Interviewer: The target is Golgi-associated plant pathogenesis-related protein 1-like isoform X1 from Acroporidae, possibly one domain of it: MHTLDTFLPLTAFIVFQRAFIGEATLSFKEQCLKWHNDYRSIHQAPTVTWNDAIAADAEVWATYLADNNVFEHATNLGQLDQGENLYLVSVQPTEPCTDATKAFYEEIKDYNFDQPGFSSKTGHFTQVVWKSTRQIGAANKTRADGQFVVVVRYSPPGNVNSGNYFKDNVLPSQDWQAPTDSGVAQISYKIASVVFSFVFSFVWL

The starting binder is a nanobody: QLQLVESGGGLVQAGGSMRLSCAASRNIGLSLMGWHRQAPGKQRELVAKILNTATTYADSVKGRFTISRDNTKNTVYLQMNSLKVEDTAVYYCAALDLLSLESYWGQGTQVTVSS

Folding the sequences together gives this model.
């Protein structure tokens, strides 16, 4: 009876799981949080946190959109005190919330910071960076027609189209760090990647 | 890879004007563009930045310098008026790609303001 043989696989299993999670892909939740918070930091907006109840509300709506092959905002957003961004593509992406959040943010190209306000061309961007929004939750589904939908919910809601709300909540970019030399920011990204890869390489031992 | 090439630097008398250009190798419509400068013995500092139509300037250049962009030419400009000797520096063009969050820098152009 060899009880020592049962302990070695557990250590390798734990290290392997961490390497797998950190290297393979971000989870859907992690994708949503990372890209919202990276874009928000550029726009002087505080980080948002995940809320499971908001995510459950997003799941209900994503399920409705998927079951009925429709693409429309929920009608109860005011009752829930939530904002909503929707994303629809014909093929499931590798990183659904990464792609959704980047598509929302890309609308910045059409936003006029000198004339703050709501537009259907920029409403996804303005919600992503909305300063007073504090929590998000999201869900995704494959629709019966094969298309793929992402629902992101926000609380408090953005896009309040009155007074100075857009001016106060959709700020211009800031906080560009001055590098000391060409490629310093790229070196920082590569150093983080090297450290990340080094940790995962150690896992395979 | 985004490449940035500055031009328009050189020698100018105090009180004079100069325009710097930064040509980008690809579309800059989704980039935060900026000019930085480094005087001898000093740290590199932000001079001006532009995102879409929103501009920001260092206090030392407000009212004298203007940043602009022409997205059809993938070019950013820095118009420098009422130049002072303390504006003498190497001027760098910089870009932050807003989708990838990667930064890119030019090699710089020398601006020398003589008294």
């Amino acid at each position: 009876m060899h009880t020592l043989d049962t302990f070695l696989p557990l250590t390798a299993f734990i290290v392997f799981q961490r390497a797998f999670i950190g290297e393979a892909t971000l989870s859907f939740k992690e994708q949503c949080l990372k890209w919202h918070n990276d874009y928000r930091s550029i726009h002087q907006a505080p980080t948002v946190t995940w809320n499971d109840a908001i995510a459950a509300d997003a799941e209900v709506w994503a399920t409705y959109l998927a079951d009925n092959n429709v693409f429309e905002h929920a009608t109860n957003l005011g009752q829930l005190d939530q904002g909503e961004n929707l994303y629809l593509v014909s093929v499931q992406p590798t990183e659904p919330c990464t792609d959704a959040t980047k598509a929302f943010y890309e609308e910045i190209k059409d936003y006029n910071f000198d004339q703050p306000g709501f537009s259907s061309k920029t409403g996804h961007f303005t919600q992503v960076v909305w300063k007073s929004t504090r929590q998000i939750g999201a869900a995704n589904k494959t629709r019966a027609d094969g298309q793929f939908v992402v629902v992101v919910r926000y609380s408090p809601p953005g896009n309040v189209n009155s007074g100075n709300y857009f001016k106060d909540n959709v700020l211009p970019s800031q906080d560009w760090q001055a590098p000391t030399d060409s490629g310093v920011a790229q070196i920082s990204y590569k150093i983080a990647s090297v450290v990340f890869s080094f940790v995962f390489s150690f896992v395979w031992l | 890879q985004l490449q940035l090439v500055e031009s328009g630097g050189g020698l100018v008398q105090a009180g004079g004007s100069m325009r710097l250009s930064c040509a980008a190798s690809r579309n800059i419509g989704l980039s935060l563009m900026g000019w930085h400068r480094q005087a001898p013995g000093k740290q590199r500092e932000l001079v001006a930045k532009i995102l879409n139509t929103a501009t920001t300037y260092a206090d030392s250049v407000k009212g004298r310098f203007t940043i602009s962009r022409d997205n059809t030419k993938n070019t950013v400009y820095l118009q420098m008026n009422s130049l002072k000797v303390e504006d003498t520096a190497v001027y760098y063009c910089a870009a932050l790609d807003l989708l990838s969050l990667e930064s890119y820098w030019g090699q710089g152009t020398q601006v020398t303001v003589s008294s």

Where do they meet?

Designer: All structures and binding outcomes here are computed predictions, with no experimental measurements behind them. Numbering runs sequentially along each chain, without an antibody scheme. The binder's CDR3 lies against target helices bearing Trp35, Tyr39, Ile42 and Tyr105. CDR2 meets target Ile108 and Phe113, while CDR1 reaches Glu106 and, together with CDR3 and the framework, Trp176.

Interviewer: What happens with tyrosine in place of the binder's Leu98 and leucine in place of Glu102?

Designer: Predicted binding is much weaker. In CDR3, Leu98 rests against target Tyr105, while Glu102 has no lasting contact. The variant cannot be placed reliably, so its contacts are unknown and the start remains the running best.

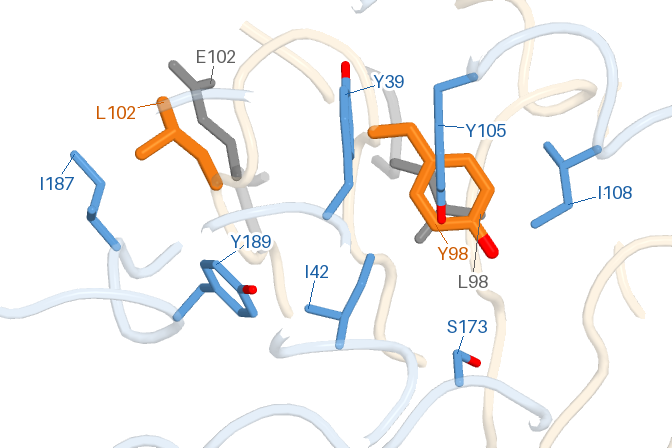
Tyrosine in place of Leu98 and leucine in place of Glu102, with old side chains gray, new ones orange and target residues, including Tyr39 and Tyr105, blue. The close-ups each come from a single predicted structure, whose polar contacts are dashed; the discussion ignores those that don't recur across predictions.

Interviewer: And phenylalanine in place of Leu30, with glycine in place of Asn52?

Designer: That variant is predicted to bind worse, and its placement is uncertain. Leu30 in CDR1 touches target Glu106, and Asn52 in CDR2 hydrogen-bonds to the target's Tyr111 backbone. Glycine has no side chain to offer there, which may contribute.

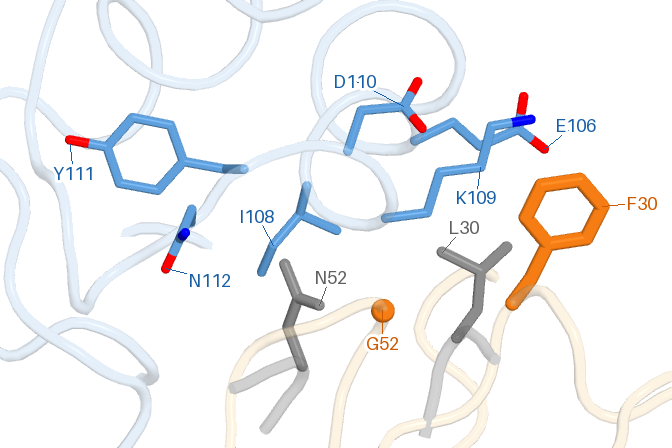
Phenylalanine in place of Leu30 and glycine in place of Asn52, with target Glu106 and Tyr111.

Interviewer: What about methionine in place of Leu30 and valine in place of Asn52?

Designer: Predicted binding is stronger, making this the running best. Met30 keeps target Glu106 and adds Tyr105 and Ile108. Val52 trades the hydrogen bond for packing against target Ile108, Lys109 and Phe113. The binder shifts, and its Leu99 loses a backbone hydrogen bond to target Tyr39. Broader nonpolar contact plausibly outweighs the lost bonds.

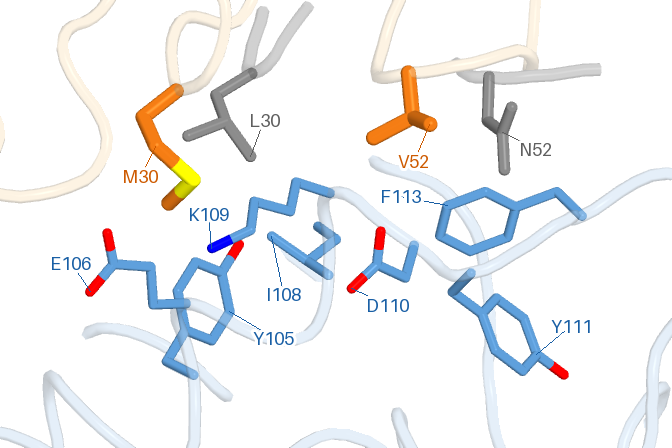
Valine in place of Asn52 and methionine in place of Leu30, with target Tyr105, Ile108 and Phe113.

Interviewer: Asparagine in place of Gly29, and aspartate in place of Thr53?

Designer: The pair is predicted to be helpful and carries forward. Binder position 29 makes no stable contact either way. Asp53 in CDR2 keeps threonine's hydrogen bond to the target's Phe113 backbone, adds one to the Asp114 backbone, and lies against Asn112 and Phe113. That may offset the nearby negative charge of Asp114 and binder Val52 losing target Lys109.

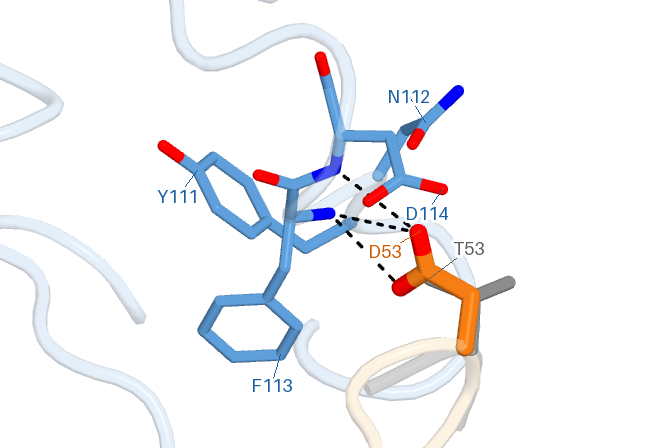
Aspartate in place of Thr53, with target Asn112, Phe113 and Asp114.

Interviewer: How about arginine in place of both Met30 and Leu99?

Designer: This is predicted to weaken binding greatly, with no dependable pose. Met30 sits against target Glu106 and Ile108, and Leu99 in CDR3 makes a backbone hydrogen bond to target Lys102. Positive charges may be unwelcome beside that isoleucine and lysine.

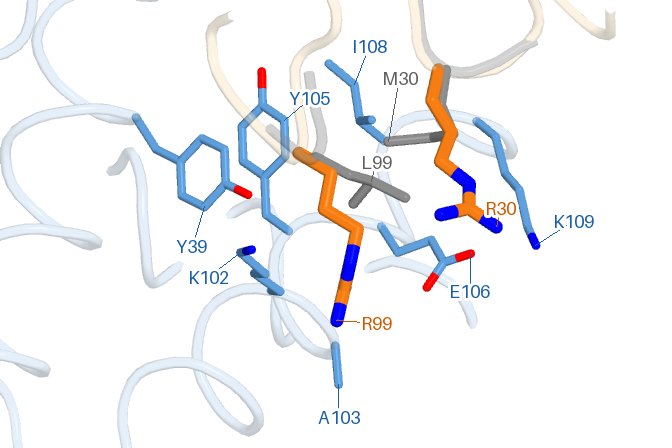
Arginine in place of Leu99 and Met30, overlaid on the earlier pose, with target Lys102, Glu106 and Ile108.

Interviewer: Glycine in place of Ser31, with asparagine in place of Thr56?

Designer: This variant is predicted to bind more tightly and becomes the running best. Asn56 in CDR2 meets target Asp175, where threonine had no steady partner; binder position 31 has none before or after. The binder also repositions. Its Leu32 moves from target Trp176 to Trp204, its Lys49 hydrogen-bonds to the Trp204 backbone, and framework Leu46 picks up Trp176. Binder Ala94 leaves Trp176, and Leu51 leaves target Phe113. The gain could come from this wider rearrangement.

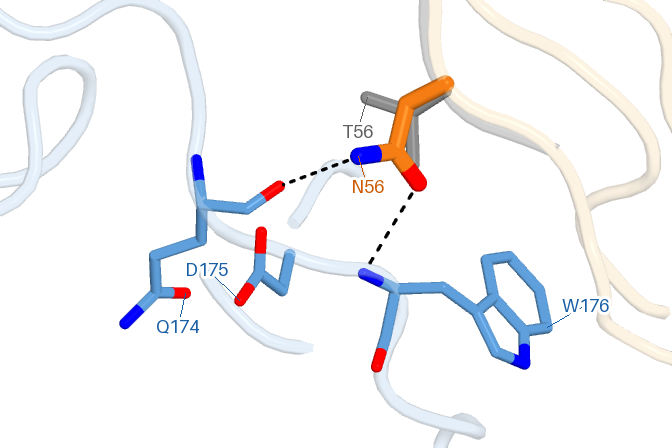
Asparagine in place of Thr56, with the old binder overlaid on the new pose beside target Gln174, Asp175 and Trp176.

Interviewer: What do isoleucine in place of Leu98 and phenylalanine in place of Leu99 do?

Designer: They are predicted to be very harmful. The leucines make backbone hydrogen bonds to target Tyr39 and Lys102 respectively, and Leu98 also touches Tyr105. No trustworthy pose emerges, but altered branching or added bulk might disturb this stretch of CDR3.

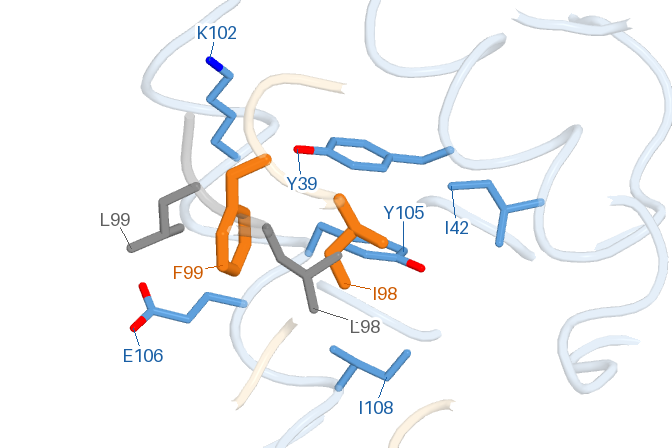
Phenylalanine in place of Leu99 and isoleucine in place of Leu98, with target Tyr39, Lys102 and Tyr105.

Interviewer: Valine in place of Ala54, and phenylalanine in place of Leu96?

Designer: The variant is predicted to bind far more weakly, and its position is unresolved. Ala54 in CDR2 fits against target Phe113 and Pro172, and Leu96 in CDR3 against Phe200 and Trp204. Both mutations add bulk where room may be limited.

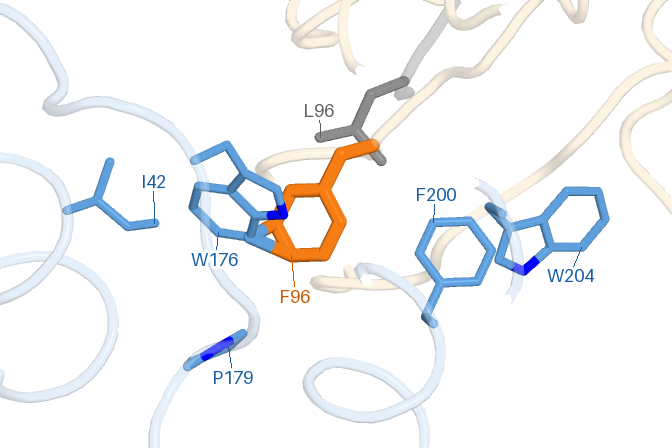
Phenylalanine in place of Leu96, with target Phe200 and Trp204.

Interviewer: What about restoring leucine in place of Met30 and threonine in place of Asp53?

Designer: Predicted binding is much weaker. Leu30 keeps target Glu106 but loses Ile108, and Thr53 only grazes the target loop that aspartate hydrogen-bonds to. The binder shifts, gaining contacts with target Ala178 and Lys109 but giving up some with Trp176 and Trp204. This suggests that Met30, Asp53 or both help hold the pose.

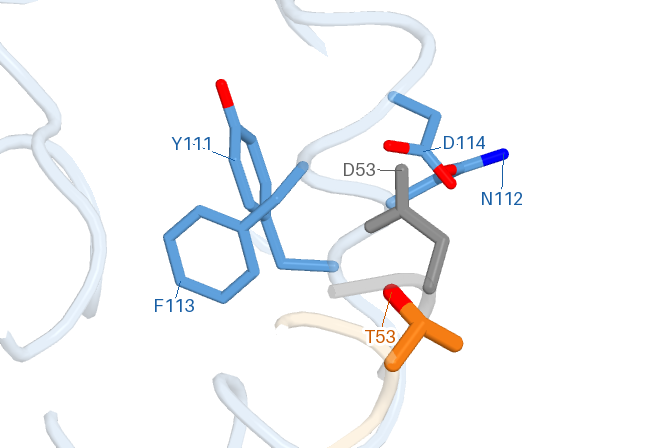
Threonine in place of Asp53, with target Asn112, Phe113 and Asp114.

Interviewer: Isoleucine in place of Asn56, with valine in place of Leu98?

Designer: That is predicted to bind far worse, without a reliable placement. Isoleucine puts a nonpolar group where Asn56 meets target Asp175, and valine may be too short to reach target Tyr105 as leucine does. Either could be responsible.

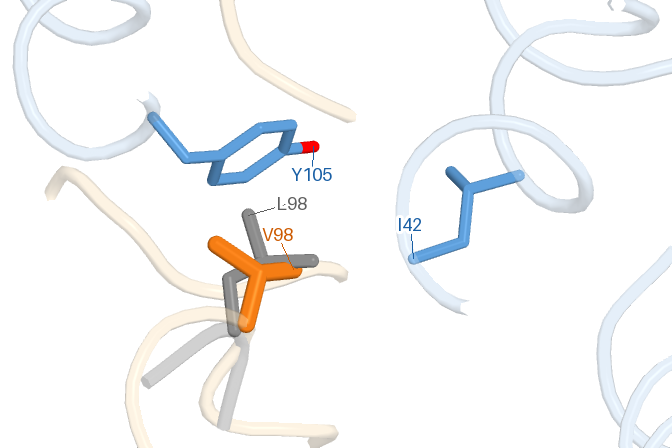
Valine in place of Leu98, overlaid on the earlier pose, with target Ile42 and Tyr105.

Interviewer: And serine in place of Asp53, plus glutamine in place of Leu101?

Designer: Together they are predicted to weaken binding sharply, leaving the pose in doubt. Serine may not reproduce aspartate's bonds to the target backbone at Phe113 and Asp114. Glutamine brings a polar amide where Leu101 in CDR3 covers target Trp35, Asp38 and Phe200.

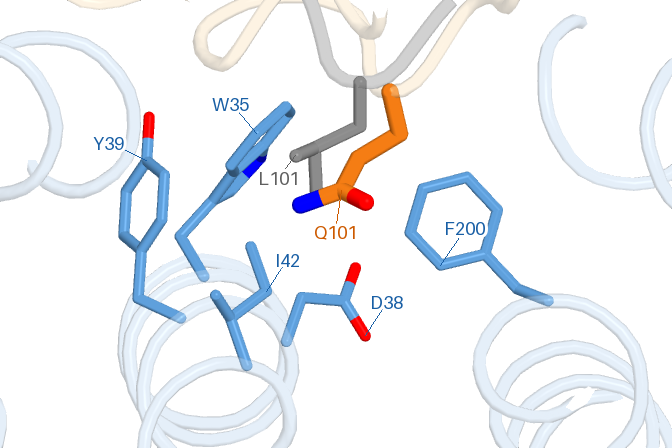
Glutamine in place of Leu101, overlaid on the earlier pose, with target Trp35, Asp38 and Phe200.

Interviewer: Phenylalanine in place of Leu32, and glutamate in place of Ala94?

Designer: Predicted binding is far weaker. Both original residues, in CDR1 and CDR3, lean on target Trp204. The new contacts cannot be trusted, though a larger ring or a partly buried charge could plausibly spoil that fit.

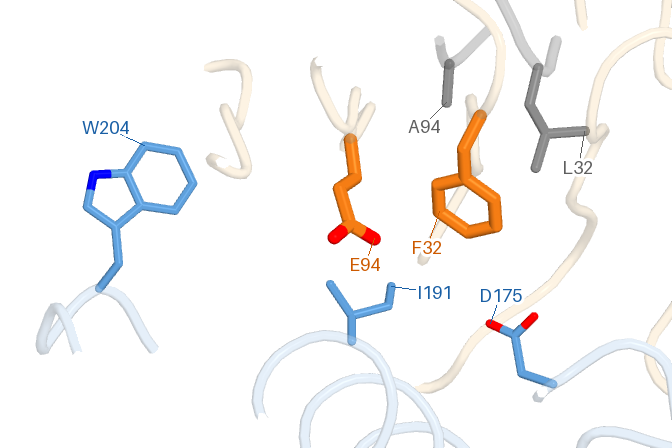
Phenylalanine in place of Leu32 and glutamate in place of Ala94, with target Asp175 and Trp204.

Interviewer: How do glycine in place of Ser100 and methionine in place of Leu101 fare?

Designer: They are predicted to be harmful. Binder position 100 only brushes target Trp35 and Lys102 either way. Met101 keeps target Trp35 and Asp38 but exchanges Phe200 for Ile42. Binder Leu98 also gains Ile42, while Asn56 loses target Asp175. The lost contacts, or a more flexible CDR3, may account for the decline.

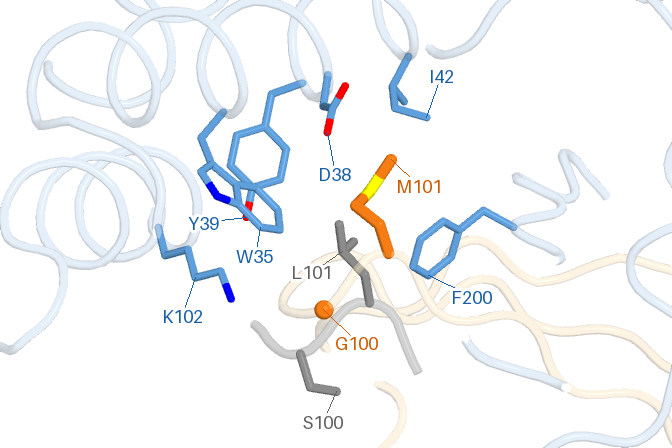
Methionine in place of Leu101 and glycine in place of Ser100, with target Trp35, Ile42 and Phe200.

Interviewer: Asparagine in place of Lys49, with glutamine in place of Leu51?

Designer: This CDR2 variant is predicted to bind much worse and has no convincing pose. Lys49 hydrogen-bonds to the target backbone at Gln174 and Trp204, probably beyond asparagine's reach. Leu51 nestles against target Ile108, Pro172 and Ser173, a largely nonpolar patch that may suit glutamine poorly.

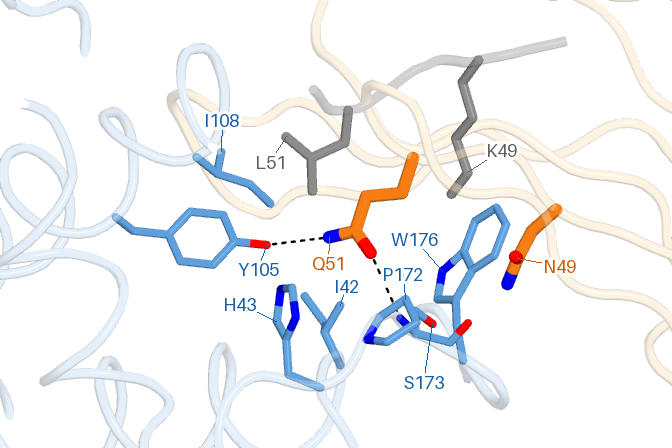
Glutamine in place of Leu51 and asparagine in place of Lys49, with target Ile108, Pro172 and Ser173.

Interviewer: What about aspartate in place of Asn56 and tyrosine in place of Leu98?

Designer: The pair is predicted to be strongly harmful. With the placement uncertain, I can only infer that aspartate might repel target Asp175, or that tyrosine might crowd the space by target Tyr39 and Tyr105.

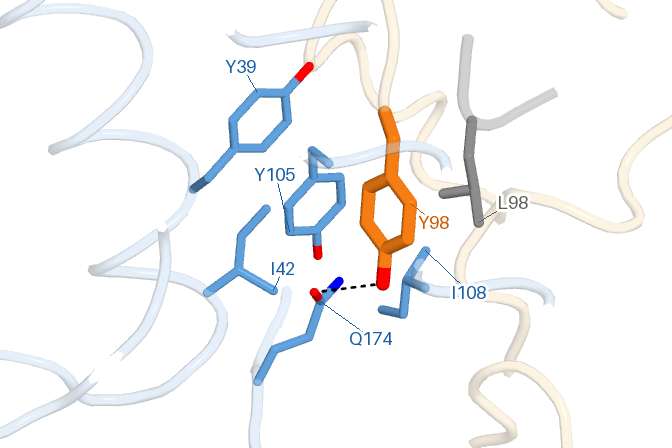
Tyrosine in place of Leu98, with target Tyr39, Ile42 and Tyr105.

Interviewer: And glycine in place of both Leu96 and Leu98?

Designer: Predicted binding is much weaker, with no clear pose. These mutations remove the side chains that meet target Phe200, Trp204 and Tyr105, and they probably loosen CDR3 as well.

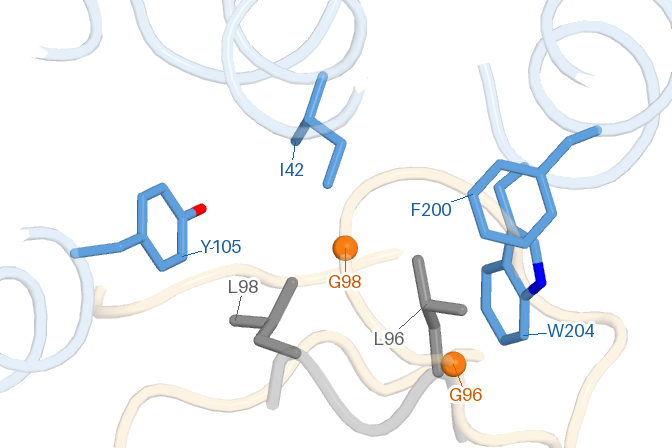
Glycine in place of Leu98 and Leu96, overlaid on the earlier pose, with target Tyr105, Phe200 and Trp204.

Interviewer: Arginine in place of Gly34, and asparagine in place of Leu51?

Designer: The variant is predicted to bind far more weakly. Gly34 in CDR1 skims target Trp204, whereas arginine skims Asp175. Asn51 loses target Ile108 and hardly reaches Pro172 and Ser173. The binder shifts and CDR3 gains contacts, but its Leu32 and Lys49 release target Trp204, and its Leu46 releases Trp176. The gains apparently do not compensate.

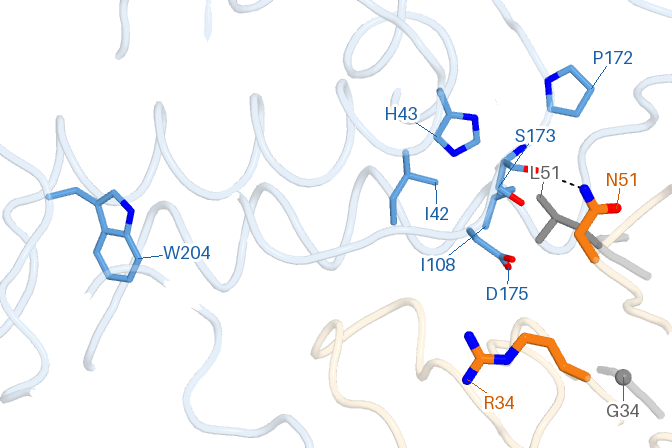
Asparagine in place of Leu51 and arginine in place of Gly34, with target Ile108, Pro172, Asp175 and Trp204.

Interviewer: Which design is best overall?

Designer: The one carrying Asn29, Met30, Gly31, Val52, Asp53 and Asn56. It is predicted to bind far better than the start, with a confidently modelled interface: QLQLVESGGGLVQAGGSMRLSCAASRNINMGLMGWHRQAPGKQRELVAKILVDATNYADSVKGRFTISRDNTKNTVYLQMNSLKVEDTAVYYCAALDLLSLESYWGQGTQVTVSS

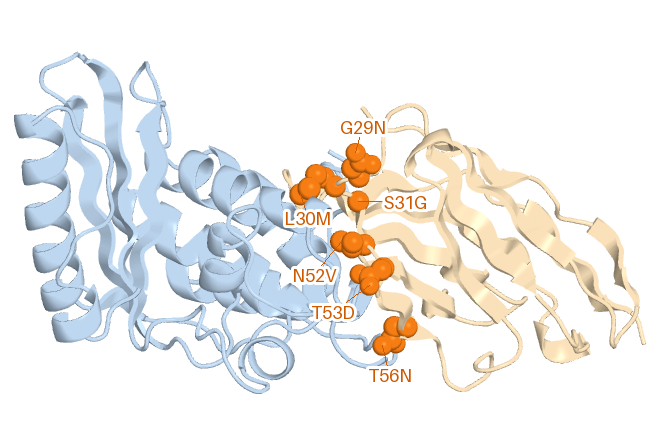
The whole final complex, with the target pale blue, the binder pale orange and side chains that differ from the start as orange spheres.

Interviewer: What does this target want from a binder?

Designer: The mutations come in pairs, so individual preferences are inferences. The predictions favor nonpolar side chains over target Ile108, Phe113 and Pro172, supplied by binder Met30, Leu51, Val52 and a small Ala54. They also favor keeping binder Leu32, Ala94 and Leu96 around target Trp204, Leu98 against Tyr105, and Leu101 against Trp35 and Phe200.

The favored polar contacts mostly involve backbone. Binder Lys49 and Asp53 bond to the target's main chain, while Leu98 and Leu99 use their own to reach target Tyr39 and Lys102. Neutral Asn56 sits beside target Asp175.

The predictions argue against enlarging the closely fitted residues, putting polar or charged groups on the nonpolar patches, and stripping away the CDR3 leucines. Even isoleucine or valine in place of Leu98 appears only in variants with much weaker predicted binding, so shape probably matters as well as hydrophobicity.